The target was a transcriptional regulator of the HxlR family.

Target sequence: MQPSHAEMTNDTSINDAVNPETSSAESLDDAAFDHPCPIRDVLDRIGDRWSLLILEALAQKTLRFNELHRHIDDISRQMLSRTLKRLEADGFIHRTIYAEVPPRVEYTLTPLGHSFLQPMQLLIQWADKNHAEICRSRRQARQRDA

Starting minibinder sequence: SRIERWLRRMRRKYPDDDEMEVQLKYIAAEYRRLSDSSGRLTPSGRRELLRQAREAAKANPGFDFDEMIEAVEND

Predicted complex (target, then binder):
């Protein structure tokens, strides 16, 4: 048996195979627990309030930390830094440090980040279009249960 | 030194702030470069570090670089 292919890809993106397989027999179970399903992995990354806002801002142009902070006016500096580290680790943005006085740090969207933002923009547009209907339905349901 | 204490305090205050860490590493390196063998800023080193601190304050409004400037002035 092989680690389930249900996880495919987190350090590698979708790929391969290992099948459950192979390898030595027990490595498969470890891989299944360490490699979440691709769509669950994506959902974990976009489930915070800030990641898509950051990616959208960077789709417009290269920005510095303080420019991002001003663009997303309700994010704390600590949360912005943490979110940028995650986005960089997942390959959605690239951080460049320029040796100036003082050093200048800039963030750019990678090709992977651009490609990720495309489907996410469709989701955002759908949410914008349908939010009022969703809120009305939710309110009606809560009124019935009250 | 007051600068070294300021650096330690800022690292503790902003442990997950990646841009702050870049600025703090740079300031620490410049402090070492501009100090003599006893670890004290030379007179010319203090002037240069003060100039750099003022540039950093302009580039990063809202951080405690005013406090850093005071620490350099009183080192």
């Amino acid at each position: 048996m092989q680690p389930s292919h249900a996880e495919m890809t987190n350090d590698t993106s979708i790929n391969d195979a290992v099948n459950p397989e192979t390898s030595s027999a027990e490595s498969l179970d470890d891989a299944a627990f360490d490699h979440p399903c691709p769509i669950r992995d994506v959902l974990d990354r976009i489930g915070d309030r800030w990641s898509l806002l950051i990616l959208e801002a960077l789709a417009q142009k290269t920005l510095r930390f303080n420019e991002l902070h001003r663009h997303i006016d309700d994010i704390s500096r600590q949360m912005l830094s943490r979110t940028l580290k995650r986005l960089e680790a997942d390959g959605f943005i690239h951080r460049t440090i320029y040796a100036e006085v003082p050093p200048r740090v800039e963030y750019t969207l990678t090709p992977l980040g651009h490609s990720f933002l495309q489907p996410m923009q469709l989701l955002i547009q759908w949410a914008d279009k349908n939010h009022a209907e969703i809120c009305r339905s939710r309110r009606q349901a809560r009124q019935r249960d009250a | 030194s007051r600068i070294e204490r300021w650096l330690r305090r800022m690292r503790r205050k902003y442990p997950d702030d990646d841009e702050m860490e870049v600025q703090l590493k740079y300031i620490a390196a410049e402090y070492r470069r501009l100090s003599d063998s006893s670890g004290r800023l030379t007179p010319s080193g203090r002037r240069e570090l003060l100039r750099q601190a003022r540039e950093a304050a302009k580039a990063n409004p809202g951080f405690d670089f005013d406090e850093m400037i005071e620490a350099v002035e009183n080192d």

All structures and binding outcomes described here were computed, and none has been measured.

## Trial 1: E19L

Binder E19, in helix 2, lay against target F65 and hydrogen-bonded to its backbone. In the presence of E19L, predicted binding was greatly enhanced, and the variant became the current lead. Leucine gave up the hydrogen bond but touched both F65 and V105 of the target, while binder D18 gained packing against target S81. This hydrophobic patch probably suited a nonpolar side chain better than a carboxylate.

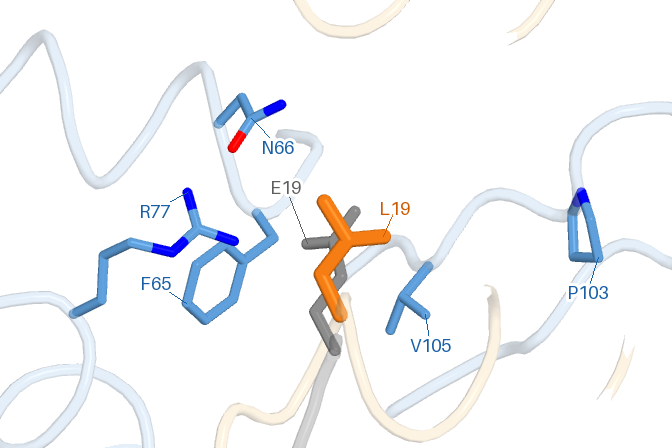
E19L near target F65 and V105, with the old side chain gray, the new one orange and target residues blue. Dashes in these pictures mark polar contacts in a single prediction; the text counts only contacts that most of the models share.

## Trial 2: Q23Y

Binder Q23, in helix 2, hydrogen-bonded to the backbone of target P103. The Q23Y substitution sharply reduced predicted affinity and was discarded. No reliable binding arrangement emerged, possibly because the ring was too bulky to take the amide's place.

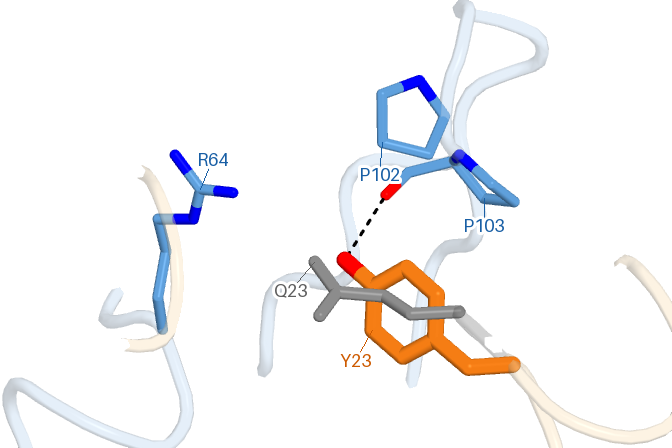
Q23Y beside target R64, P102 and P103.

## Trial 3: E55A and A56F

In binder helix 3, E55 only grazed target V101 and P102, and A56 rested on P102. Compared with the current lead, E55A with A56F produced tighter modelled binding, and both were kept. Binder A55 remained peripheral, whereas F56 spanned target V101, P102 and P103. Elsewhere, binder D16 gained a salt bridge to target R82, binder F63 gained packing on target R77 as binder Y14 lost it, and binder Q23 lost its hydrogen bond. Fuller coverage of the target's nonpolar loop plausibly helped, although neither change was tested alone.

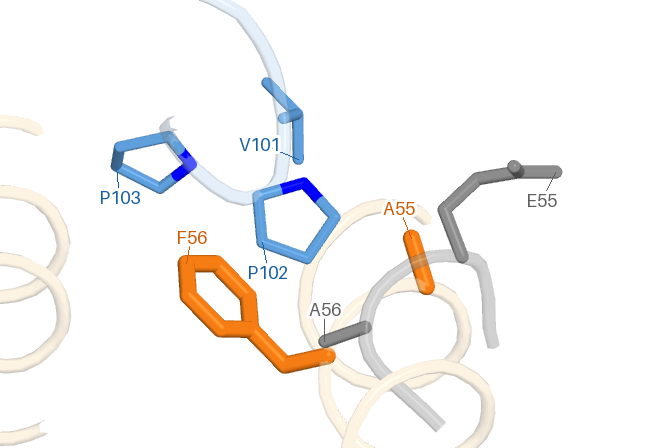
A56F and E55A beside target V101, P102 and P103.

## Trial 4: A55I and F56L

Binder A55 sat at the edge of the target loop that F56 covered. Our model suggested that A55I with F56L severely hindered recognition, and the pair was dropped. Each new side chain touched only target P102, with which binder A59 lost contact. Losing the broad aromatic face was a likely cause, though the isoleucine may have contributed.

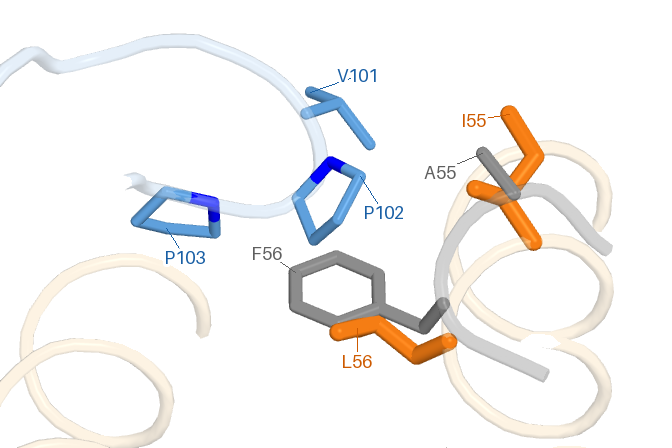
F56L and A55I beside target V101, P102 and P103.

## Trial 5: Q23V

Binder Q23 now only brushed target P102 and P103. The prediction for Q23V: a much worse binder, which was not retained. The complex could not be modelled with confidence. Such marginal contacts did not explain the loss, although valine's low helix propensity may have mattered.

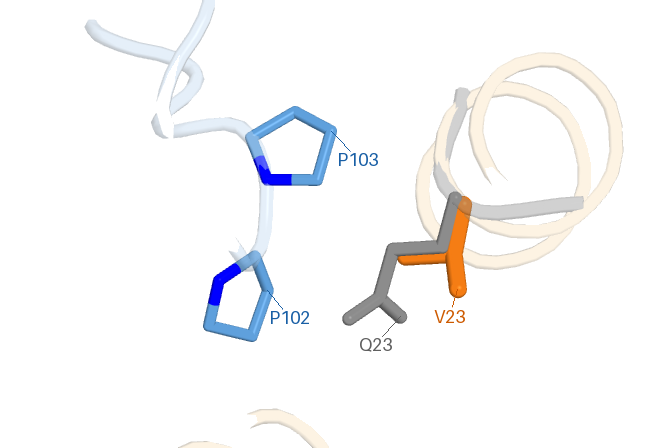
Q23V superimposed on the earlier design's pose, near target P102 and P103.

## Trial 6: L19Q and F63R

Binder L19 contacted target F65 and V105, and binder loop residue F63 lay against target R77. Scoring L19Q with F63R predicted far poorer binding, so the current lead stood. Binder Q19 kept only the F65 contact, R63 brought a positive charge close to target R77, and binder D17 stopped packing against that arginine. Lost hydrophobic contact and charge repulsion were both plausible causes.

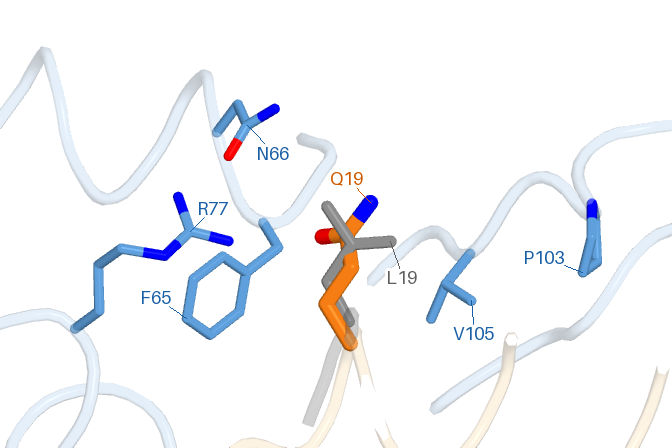
L19Q near target F65, R77 and V105.

## Trial 7: F63W

This change enlarged the binder ring that rested on target R77. In the presence of F63W, predicted binding was greatly diminished, and phenylalanine stayed. The binder could not be placed reliably, perhaps because the indole did not fit.

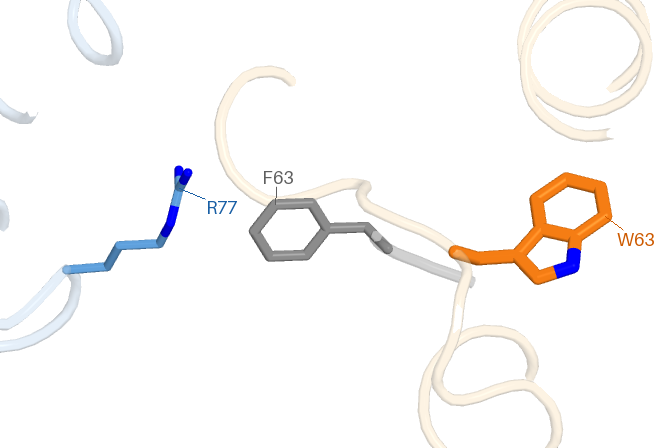
F63W beside target R77.

## Trial 8: Q52T

Binder Q52, in helix 3, leaned on target V101. The Q52T substitution strongly reduced computed affinity and was set aside. The binding geometry was uncertain, but a short, β-branched threonine might both fall short of V101 and weaken the helix.

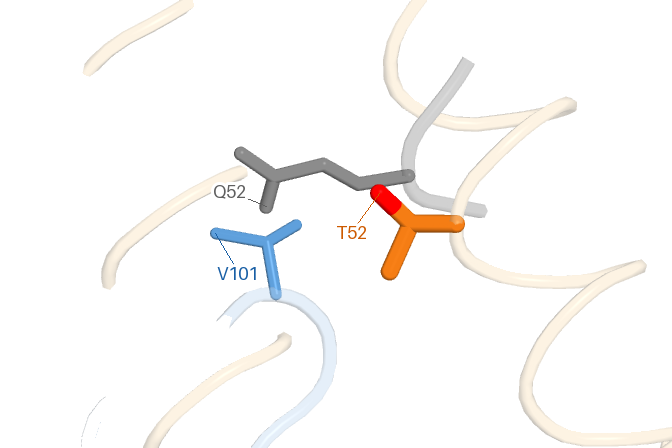
Q52T beside target V101.

## Trial 9: F63D

An acidic side chain replaced binder F63, which had contacted target R77. Relative to the current lead, F63D produced looser predicted binding and was not adopted. Aspartate made no stable target contact, suggesting that an opposite charge could not substitute for a ring lying against the arginine.

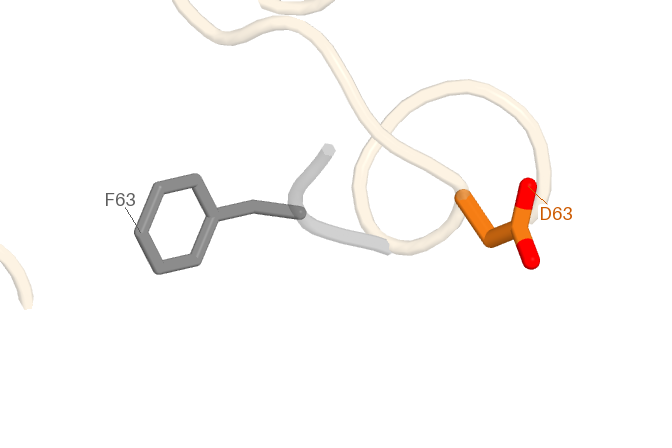
F63D, with the previous binder superimposed on the new pose and no target residue near enough to draw.

## Trial 10: D17E

Binder loop residue D17 both packed against target R77 and formed a salt bridge with it. Our model suggested that D17E markedly hindered recognition, so aspartate remained. Glutamate preserved the salt bridge but not the packing, and binder D16 lost its bridge to target R82. The extra methylene probably disturbed the fit of this loop.

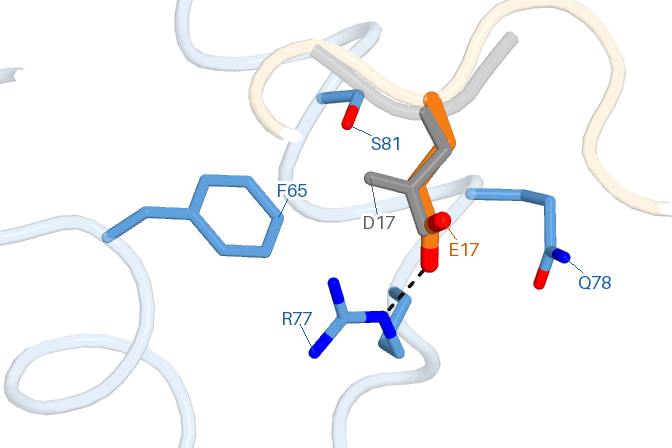
D17E near target R77, Q78 and S81.

## Trial 11: D17M

This change removed the charge through which binder D17 paired with target R77. The computed result for D17M: a far worse binder, leaving the current lead in place. No dependable complex was obtained. Together with D17E, this suggested that both charge and short length mattered here.

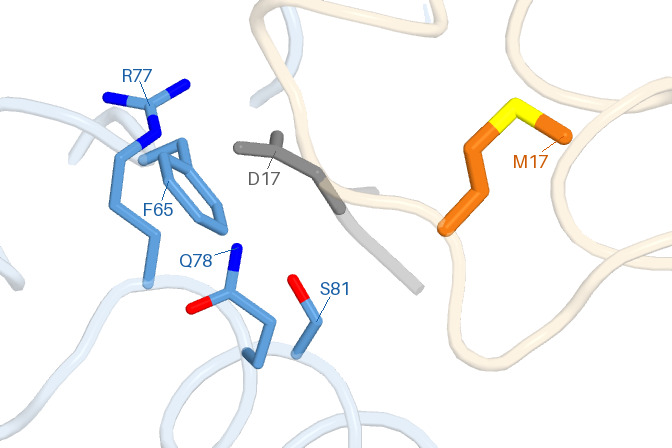
D17M superimposed on the earlier design's pose, near target R77, Q78 and S81.

## Trial 12: F63E

Here glutamate replaced the binder ring lying on target R77. Scoring F63E predicted poorer binding, and the change was dropped. E63 found no lasting partner, binder D16 lost its salt bridge to target R82, and binder D17 no longer packed against R77. The longer acid apparently could not replace the ring either.

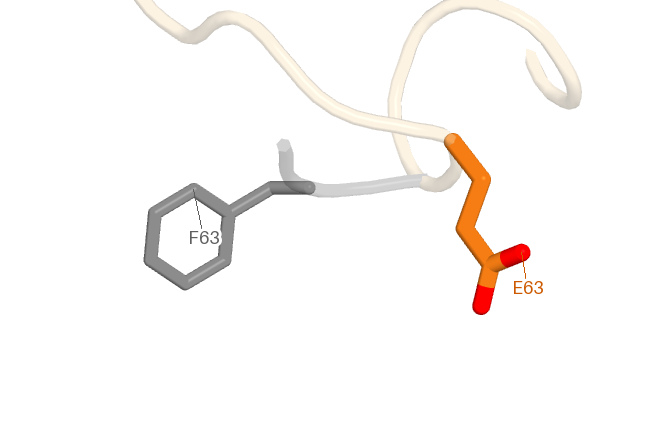
F63E, with the previous binder overlaid on the new pose and no target residue within drawing range.

## Trial 13: L19V and Y26L

Along binder helix 2, L19 touched target F65 and V105, while Y26 touched target V101 and P103. With L19V and Y26L present, modelled binding was much diminished, and neither was kept. The binder's position was unresolved. Shrinking both side chains may have left the hydrophobic interface underfilled, but their effects could not be separated.

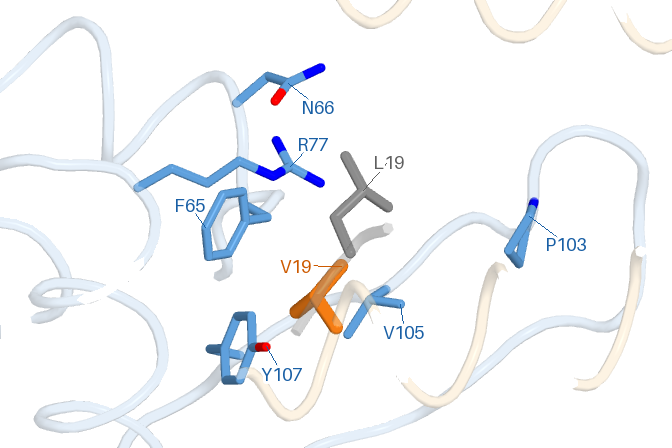
L19V near target F65, P103 and V105.

## Trial 14: L19Y

Binder L19, seated on target F65 and V105, was now changed alone. The L19Y substitution reduced predicted affinity, and leucine was retained. Tyrosine reached the same two residues, binder Q23 regained its hydrogen bond to target P103, and binder D17 lost packing against target R77. The larger ring may have shifted the binder, though these mixed changes gave no clear explanation.

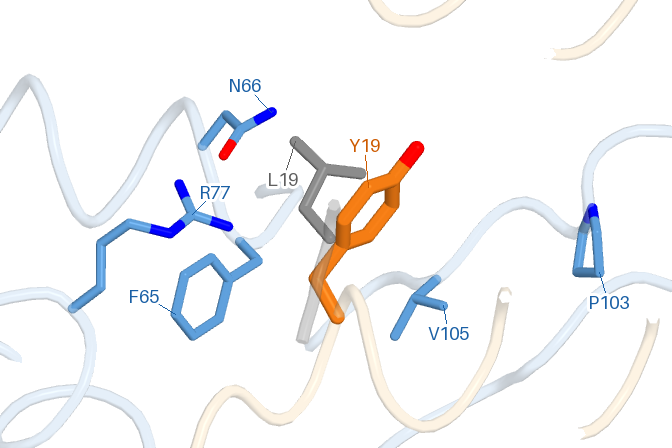
L19Y near target F65, R77, P103 and V105.

## Trial 15: D18E

Binder D18, in helix 2, packed against target F65, S81 and R95. It also made a backbone hydrogen bond to S81, a salt bridge to R95 and a hydrogen bond to target Y107. Compared with the current lead, D18E produced tighter predicted binding and was carried forward. Glutamate kept those polar links while packing against target S81 and K85, and binder D16 gained contact with target Q78. The added reach probably let the same polar network form with less strain.

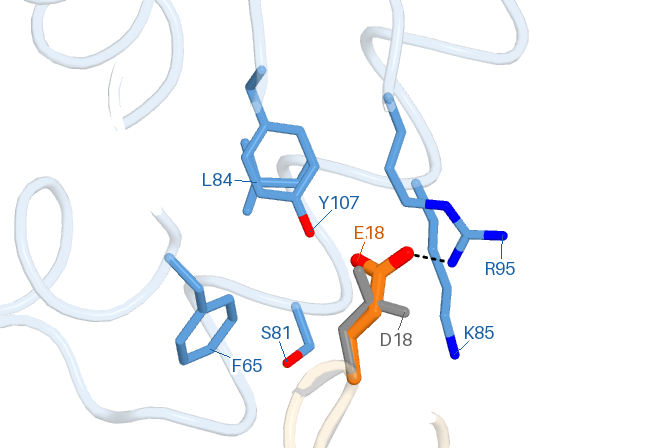
D18E among target S81, K85, R95 and Y107.

## Trial 16: M20Y

Binder M20, in helix 2, scarcely reached target R77. Our model suggested that M20Y greatly hindered recognition, and it was rejected. No trustworthy bound structure resulted. Target contacts did not account for this, and the ring may instead have disrupted the binder's own packing.

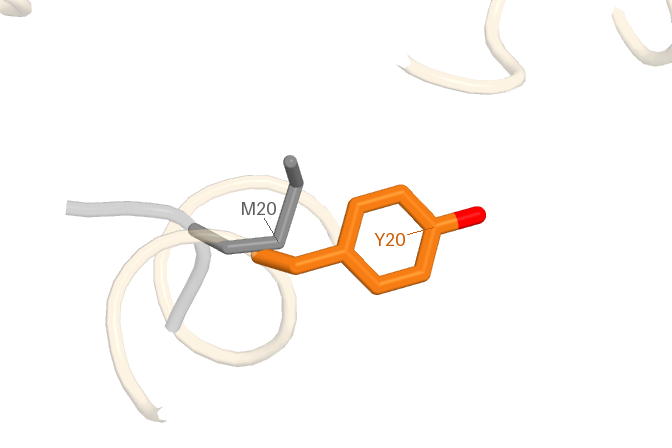
M20Y superimposed on the earlier design's pose, with no target residue near enough to draw.

## Final design

The best design carried E19L, E55A, A56F and D18E. It had a confidently modelled interface and was predicted to bind far better than the starting design.

Final sequence: SRIERWLRRMRRKYPDDELMEVQLKYIAAEYRRLSDSSGRLTPSGRRELLRQARAFAKANPGFDFDEMIEAVEND

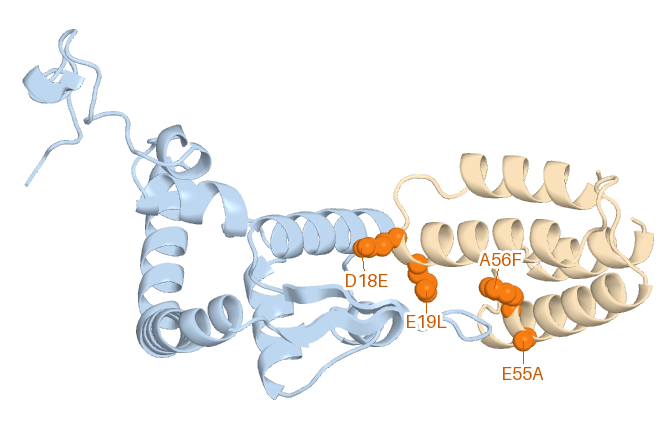
The final complex, with the target pale blue, the binder pale orange and side chains differing from the start as orange spheres.

## What the predictions favored

The predictions favored close coverage of the target's nonpolar surface. Binder L19 suited target F65 and V105 better than glutamate or tyrosine did, and binder V22, never varied, covered target I97, P103 and V105. Binder Y26, Q52, F56 and A59 enclosed the target's V101–P103 loop, where designs with aromatic rings at 26 and 56 fared best, although these were tested only in paired changes.

Against the target's basic residues, the predictions favored acids of suitable length: aspartate at binder position 17 for target R77, and glutamate at 18 for target R95 and Y107. Binder D16 and E21, also unvaried, paired with target R82 and K85, respectively. At binder position 63, phenylalanine against R77 outperformed tryptophan and both acids.

The predictions argued against charge at binder position 63, smaller side chains over the hydrophobic surface, threonine at 52, tyrosine at 20 or 23, and valine at 23. Even residues with little target contact were not necessarily free to change.